# Designing a nanobody against dynein light chain

The target is dynein light chain from leotiomyceta: MASEKSDTHKQEAQIKSADMSEEMQQEAIEVATMAMEQFTIEKDIAQYIKKEFDSRKGATWHCIVGRNFGSFVTHETKHFIYFYLGHCAILLFKTQ

The starting nanobody, numbered sequentially along its chain: EVQLVESGGGLVQAGGSLRLSCVASGIDIENEVMAWYRQPPGNERDWVATIVRQYTLLADSVKGRFTVSRDNAKNTLYLQMNSLEPEDTATYYCWDRFKKIWGQGTLVTVSS

Co-folded model of the target and the binder:
């Protein structure tokens, strides 16, 4: 099959929890991918994602990036996603 | 000029498989965010799958049954559809998110 080039890196994004439109979920994956290409330090990844969403979608977004963390947050309706790209856990949500 | 041309649609029995192709010209799909959408008869277009670099995202309704991939050398996006169900009947469209360009669509009909 023509799609066998990257057999070790077929990586499905894992949406663990979402209250977010499908369009915005796609955008979250796009922005997080770009952040992870540019940065390796988790706080820098989080900062890039937060700033990009503030710019595109308006303030105020919050982003946490790590591997293993608990969280409990209040968020604006339709503006919350928690997902994995590879081993990187990403929490992204908007308040007012 | 950017063009996206889908192919591989057809009639298939429930439980069967098809592979759709989307050949791109005028862009390098490696650098794009590419997606598949489908439009069931008489309904709106629904998102199916997206690929961004090495990462894929699939709609819940097709997880475990569909796979999205690409061959950068052929500048071609693929949708592998397995365990097809009658509700998968739709015209399937290739989409480039950055360029905001649709393909012409390819019809998939799944008979029970």
């Amino acid at each position: 099959m023509a799609s066998e080039k990257s057999d070790t890196h077929k990586q499905e994004a894992q949406i663990k929890s979402a209250d977010m439109s499908e369009e915005m979920q796609q955008e979250a994956i796009e922005v997080a991918t770009m952040a992870m290409e540019q940065f390796t330090i988790e706080k820098d990844i989080a900062q890039y994602i937060k700033k990009e969403f503030d710019s595109r979608k308006g303030a105020t977004w919050h982003c946490i990036v790590g591997r293993n963390f608990g969280s409990f947050v209040t968020h604006e309706t339709k503006h919350f996603i928690y997902f994995y790209l590879g081993h990187c856990a990403i929490l992204l949500f908007k308040t007012q | 000029e950017v063009q996206l041309v889908e192919s591989g649609g057809g009639l298939v029995q429930a439980g069967g498989s098809l592979r759709l192709s989307c050949v791109a010209s005028g862009i390098d799909i490696e650098n794009e965010v590419m997606a598949w959408y489908r439009q069931p008869p008489g309904n709106e277009r629904d998102w199916v799958a997206t690929i961004v670099r090495q990462y894929t995202l699939l709609a819940d309704s097709v997880k475990g049954r569909f796979t999205v991939s690409r061959d950068n050398a052929k500048n071609t996006l693929y949708l592998q559809m397995n365990s097809l169900e009658p509700e998968d009947t739709a015209t399937y469209y290739c989409w480039d998110r950055f360029k905001k360009i649709w393909g012409q669509g390819t019809l998939v009909t799944v008979s029970s």

None of these binders has been made or tested; all structures and binding effects are computed predictions.

## CDR2 and the target's loop and helix

Problem (trial 1). True or false: compared with the starting design, T56F changes predicted binding very little.

Solution. False; predicted binding improves. In CDR2, T56 forms backbone hydrogen bonds with target Q11 and A13. Phenylalanine keeps them and adds packing against target K10, Q11 and E12, probably because its ring can lie along their side-chain carbons. This variant becomes the incumbent, the best design so far.

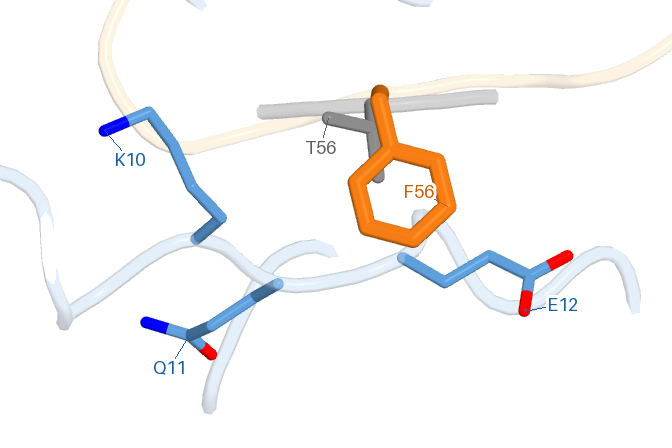
T56F beside target K10, Q11 and E12, with the old side chain gray, the new one orange and target residues blue. Each close-up shows one of several predicted models, with close polar atoms joined by dashes; the description keeps to bonds found in a majority of the models.

Problem (trial 2). Compare the variant carrying L57F and R97E with the incumbent: which is predicted to bind more tightly?

Solution. The incumbent, by far. CDR2's L57 packs against target I15, Q25 and Q26, whereas phenylalanine meets Q26 and I29. CDR3's R97 forms salt bridges with target E23, E27 and E30; glutamate loses them and sits near E30. Repulsion probably contributes, though this trial cannot separate the mutations.

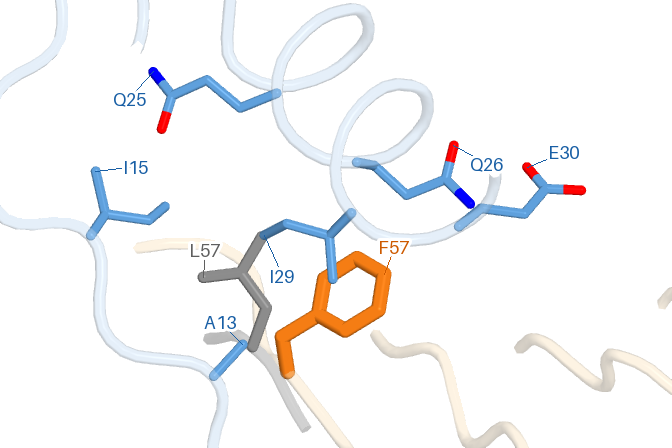
L57F among target A13, I15, Q25, Q26, I29 and E30.

Problem (trial 3). Does predicted binding survive F56M intact?

Solution. No, it weakens. Methionine retains the backbone bonds and packing on target K10 and E12, but loses packing on Q11. Elsewhere, binder V52 gains target E30 and binder F98 leaves target M34. A flexible chain seems to cover this loop less well than a ring.

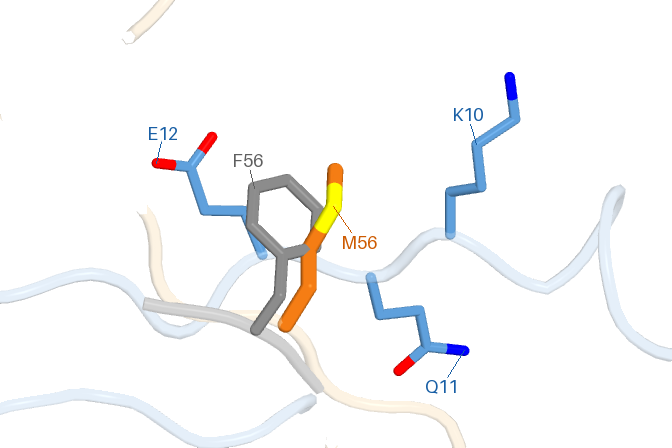
F56M beside target K10, Q11 and E12.

Problem (trial 4). True or false: V52M with R53D leaves the incumbent's predicted binding nearly unchanged.

Solution. False; the prediction deteriorates sharply. Both CDR2 residues originally rest on target T33, and R53 also packs and pairs with target E37. The variant has no reliable pose, so its contacts are unknown. Aspartate facing E37 is a plausible cause, but methionine may share the blame.

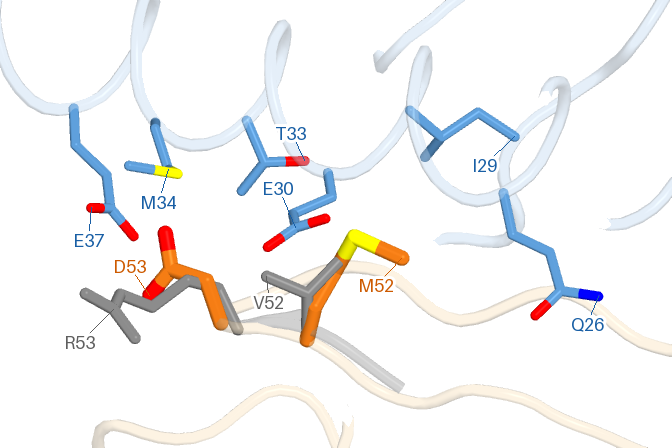
V52M and R53D near target Q26, I29, E30, T33, M34 and E37.

Problem (trial 5). Which is predicted to bind more tightly, the incumbent or the variant with L57F alone?

Solution. The incumbent. The ring reaches target A13 and I29 and keeps Q26, but gives up I15 and Q25, suggesting that leucine's shape fits better. The loss is smaller than in trial 2, so R97E probably added harm there.

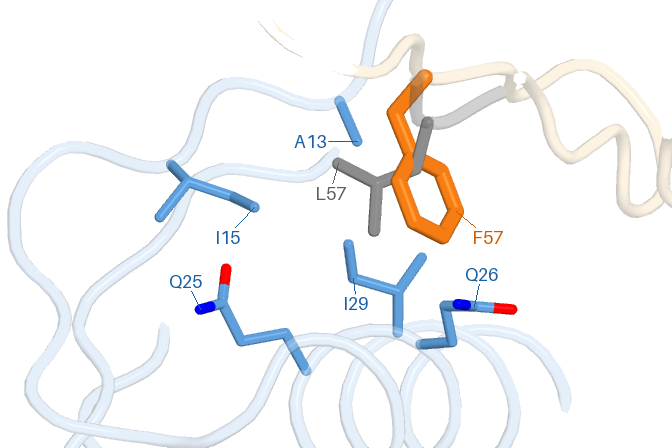
L57F among target A13, I15, Q25, Q26 and I29.

Problem (trial 6). Does predicted binding come through V52I intact?

Solution. Yes, it is about the same, and the incumbent stays. Position 52 trades target T33 for E30. Binder L57 gains target A13 and binder K63 forms a salt bridge with target E12, while binder F98 loses target M34. These exchanges apparently balance.

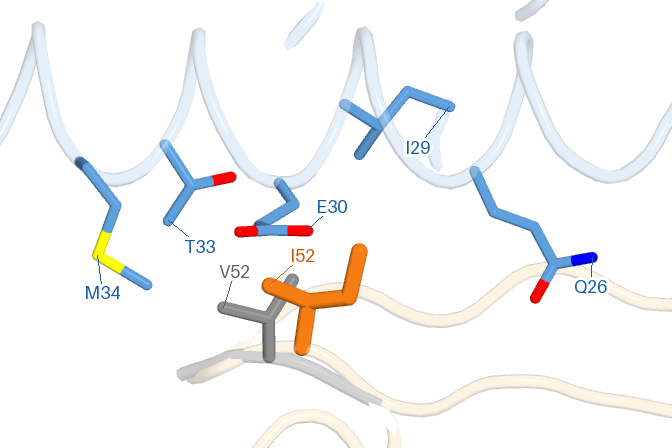
V52I near target Q26, I29, E30, T33 and M34.

Problem (trial 7). True or false: V33D with Y55M makes little difference to predicted binding.

Solution. False; it falls far below the incumbent's, and no dependable pose emerges. CDR1's V33 had packed on target E30, and CDR2's Y55 on target Q11, T33 and L85. Placing an acid beside E30 and removing a broad ring could each be costly.

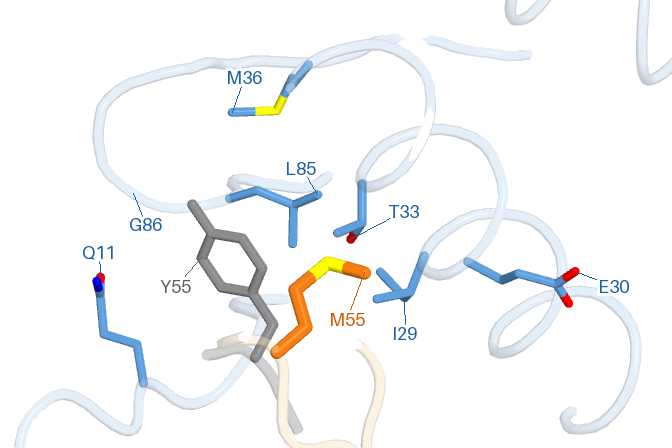
Y55M, laid onto the earlier design's pose, with target Q11, I29, E30, T33, M36, L85 and G86.

Problem (trial 8). Compare the R53Y variant with the incumbent: which is expected to bind more tightly?

Solution. The incumbent, by a wide margin. Tyrosine packs on target M34 and E37 but loses arginine's contact with T33 and its salt bridge to E37. Packing apparently cannot replace positive charge here.

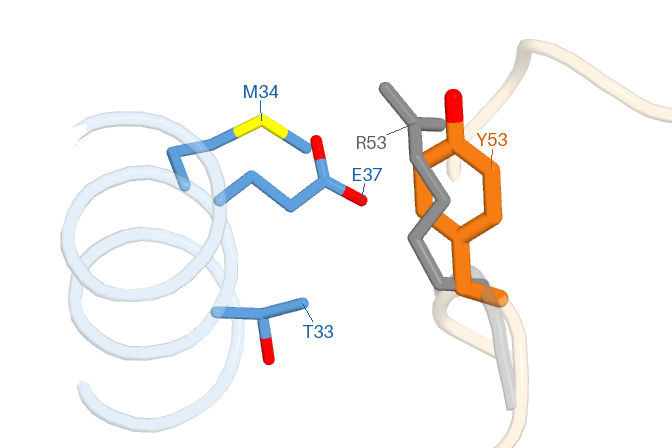
R53Y beside target T33, M34 and E37.

## CDR1, CDR3 and the neighboring CDR2 contacts

Problem (trial 9). Does predicted binding survive N31R with F98L intact?

Solution. Yes, and it improves, making this variant the incumbent. CDR1 position 31 has no consistent target contact before or after. In CDR3, F98 packed on target M34, while leucine only grazes target E30. The contacts do not explain the gain, and neither mutation can be credited alone.

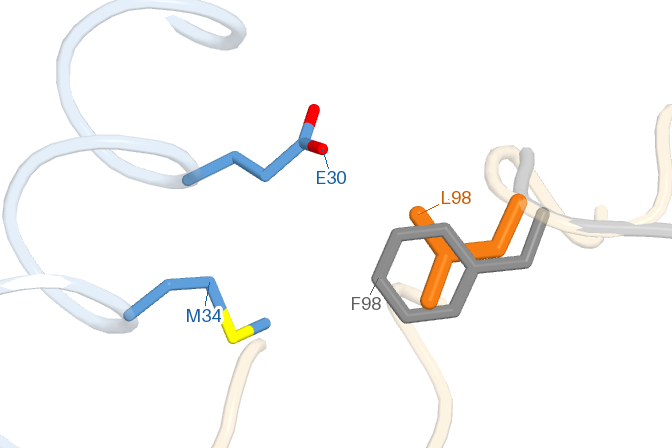
F98L near target E30 and M34.

Problem (trial 10). True or false: Q54E with F56T hardly alters the incumbent's predicted binding.

Solution. False; predicted binding drops steeply. CDR2 position 54 keeps its backbone bond to target Q11. Threonine 56 keeps its backbone bonds too, but packs only on target K10, losing Q11 and E12. Binder R70 now touches the like-charged K10. Losing the ring probably hurts, as trial 1 suggests, and the added acid may as well.

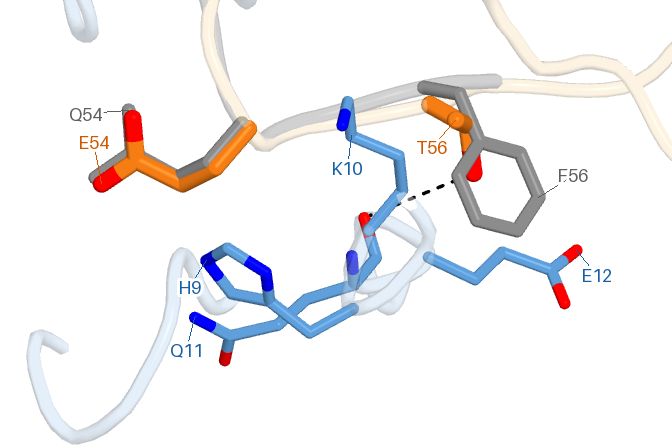
Q54E and F56T beside target H9, K10, Q11 and E12.

Problem (trial 11). Which is predicted to bind more tightly, the incumbent or the variant with V52D and F56Y?

Solution. The incumbent, by a long way; the variant cannot be placed confidently. V52 had rested on target T33, and F56 along target K10 to E12. Tyrosine preserves a ring, so aspartate near the acidic helix is the likelier culprit, though it is not tried alone.

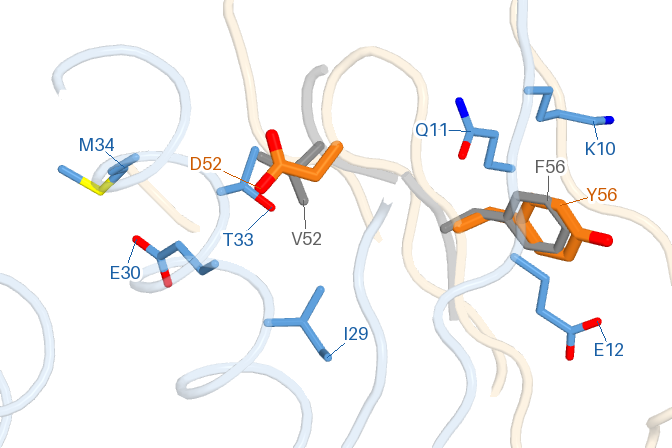
V52D and F56Y with target K10, Q11, E12, I29, E30, T33 and M34.

Problem (trial 12). Is predicted binding intact after A35L?

Solution. No, it weakens. Either side chain at this CDR1 position only brushes target Q26, but the surroundings change. Binder Y37 loses its hydrogen bond to Q26, and binder R97 its salt bridge to target E27. Binder L57 trades target I15 for A13 and I29, and binder D60 gains target E22. The extra bulk may displace its neighbors.

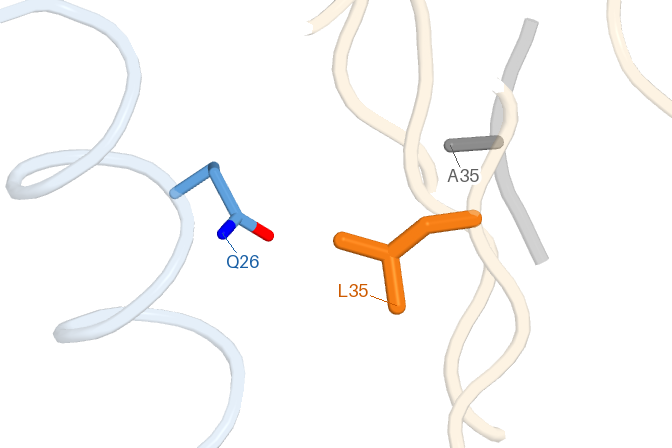
A35L beside target Q26.

Problem (trial 13). True or false: A35I with R97E changes predicted binding very little.

Solution. False; it deteriorates. Isoleucine packs on target Q26, yet binder Y37 again loses its bond there. Glutamate 97 gives up salt bridges to target E27 and E30 and approaches acidic E23, though it avoids arginine's closeness to target R56. Binder L57 gains target A13 and I29, and binder L98 gains E30. Crowding and charge reversal may both contribute.

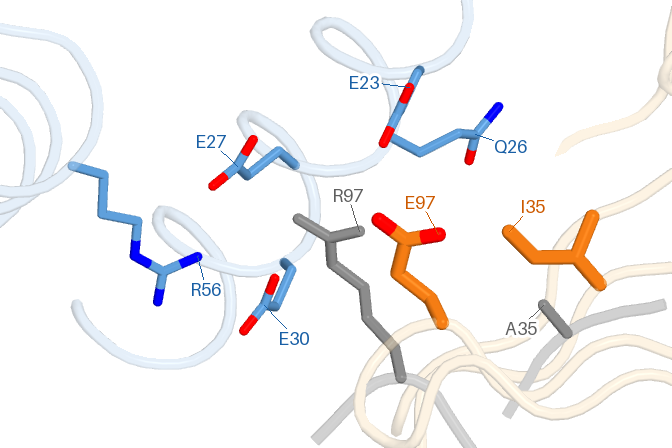
A35I and R97E with target E23, Q26, E27, E30 and R56.

## Along the CDR2 face

Problem (trial 14). Compare the Y55K variant with the incumbent: which is predicted to bind more tightly?

Solution. The incumbent, by a large margin. Lysine hydrogen-bonds to target Q11 and still touches L85, but loses tyrosine's packing on Q11 and T33. A slender, charged chain seems a poor substitute for a ring spanning loop and helix.

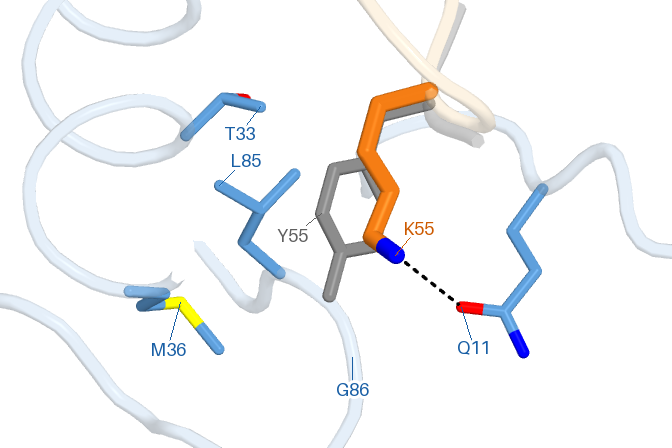
Y55K among target Q11, T33, M36, L85 and G86.

Problem (trial 15). Does predicted binding survive R53H with F56N intact?

Solution. No, it weakens greatly. Histidine still packs on target T33 and E37 but loses M34 and the salt bridge. Asparagine keeps the backbone bonds without any packing on target K10 to E12. Both losses echo earlier trials, but their shares are unknown.

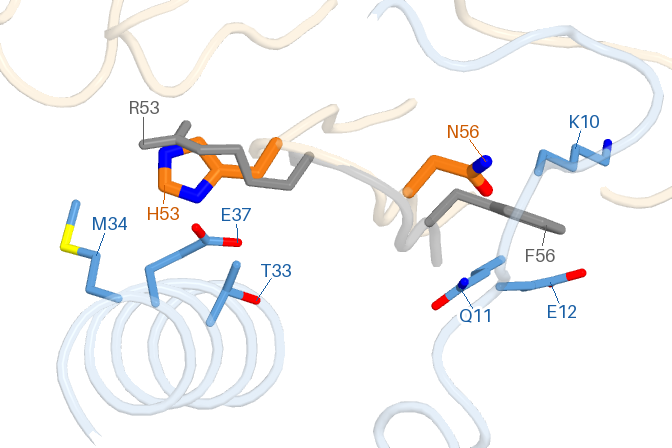
R53H and F56N with target K10, Q11, E12, T33, M34 and E37.

Problem (trial 16). True or false: T50Q with L58Y leaves predicted binding much as it is in the incumbent.

Solution. False; it is far weaker. T50 hydrogen-bonds to target Q26, whereas glutamine bonds to that residue's backbone and packs against it. Position 58 scarcely meets target E12 either way. Binder R97 moves away from target E27 and R56, losing the E27 salt bridge. The larger side chains may disturb the fit, but these contacts only partly explain so large a drop.

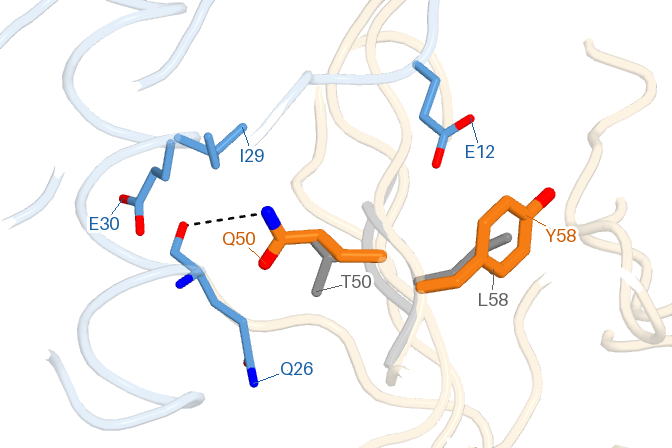
T50Q and L58Y with target E12, Q26, I29 and E30.

Problem (trial 17). Which is predicted to bind more tightly, the incumbent or the variant with I51Y and F56Y?

Solution. The variant, which becomes the incumbent. I51 only skims target K10, while tyrosine packs on both D7 and K10. Y56 preserves phenylalanine's packing and backbone bonds. Wider coverage of the loop may explain the gain, although neither mutation is isolated.

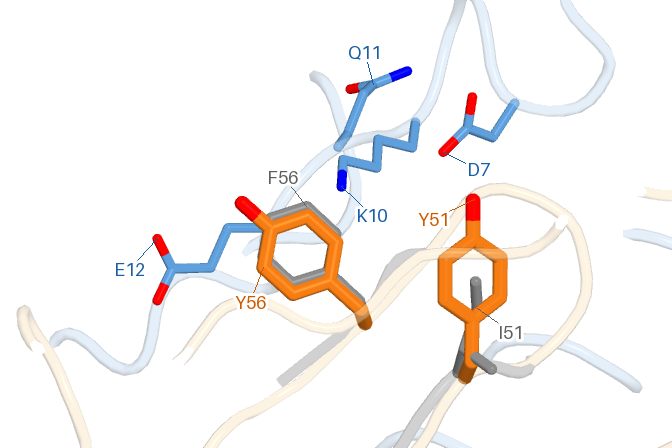
I51Y and F56Y beside target D7, K10, Q11 and E12.

## What this target wants

The best design overall carries N31R, I51Y, T56Y and F98L: EVQLVESGGGLVQAGGSLRLSCVASGIDIEREVMAWYRQPPGNERDWVATYVRQYYLLADSVKGRFTVSRDNAKNTLYLQMNSLEPEDTATYYCWDRLKKIWGQGTLVTVSS

Its modelled interface is confident, and it is predicted to bind far better than the starting nanobody.

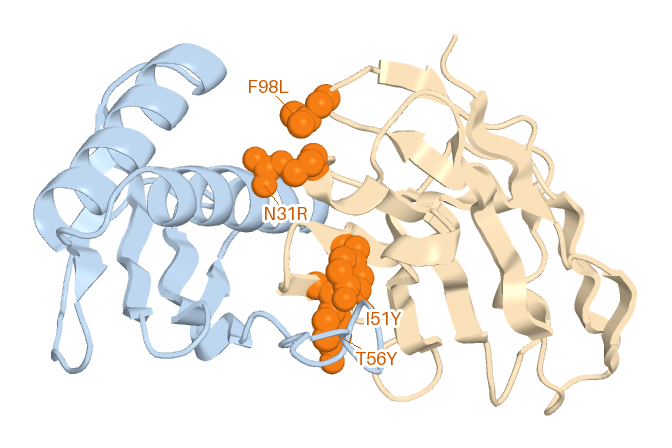
The final complex, with the target pale blue, the binder pale orange and side chains that differ from the start as orange spheres.

Along the target's loop from D7 to A13, the predictions favor backbone pairing through binder positions 54 and 56, covered by aromatic side chains. Position 56 does best with a ring, and Y55 links target Q11 with T33 and L85. Tyrosine at 51 extends the coverage, though its benefit is seen only alongside F56Y.

Against the acidic helix, the predictions favor positive charge: binder R53 for target E37, and binder R97 for target E27 and E30. Binder R31 also pairs with E37 in the final model. Near target Q26, where framework W47 packs, they favor keeping the binder's compact A35, T50 and L57, while either valine or isoleucine serves at 52.

The predictions argue against bulk at binder positions 35 and 57, removing the rings at 55 and 56, and replacing R53. Every variant that adds an acid also fares worse, although each carries another mutation.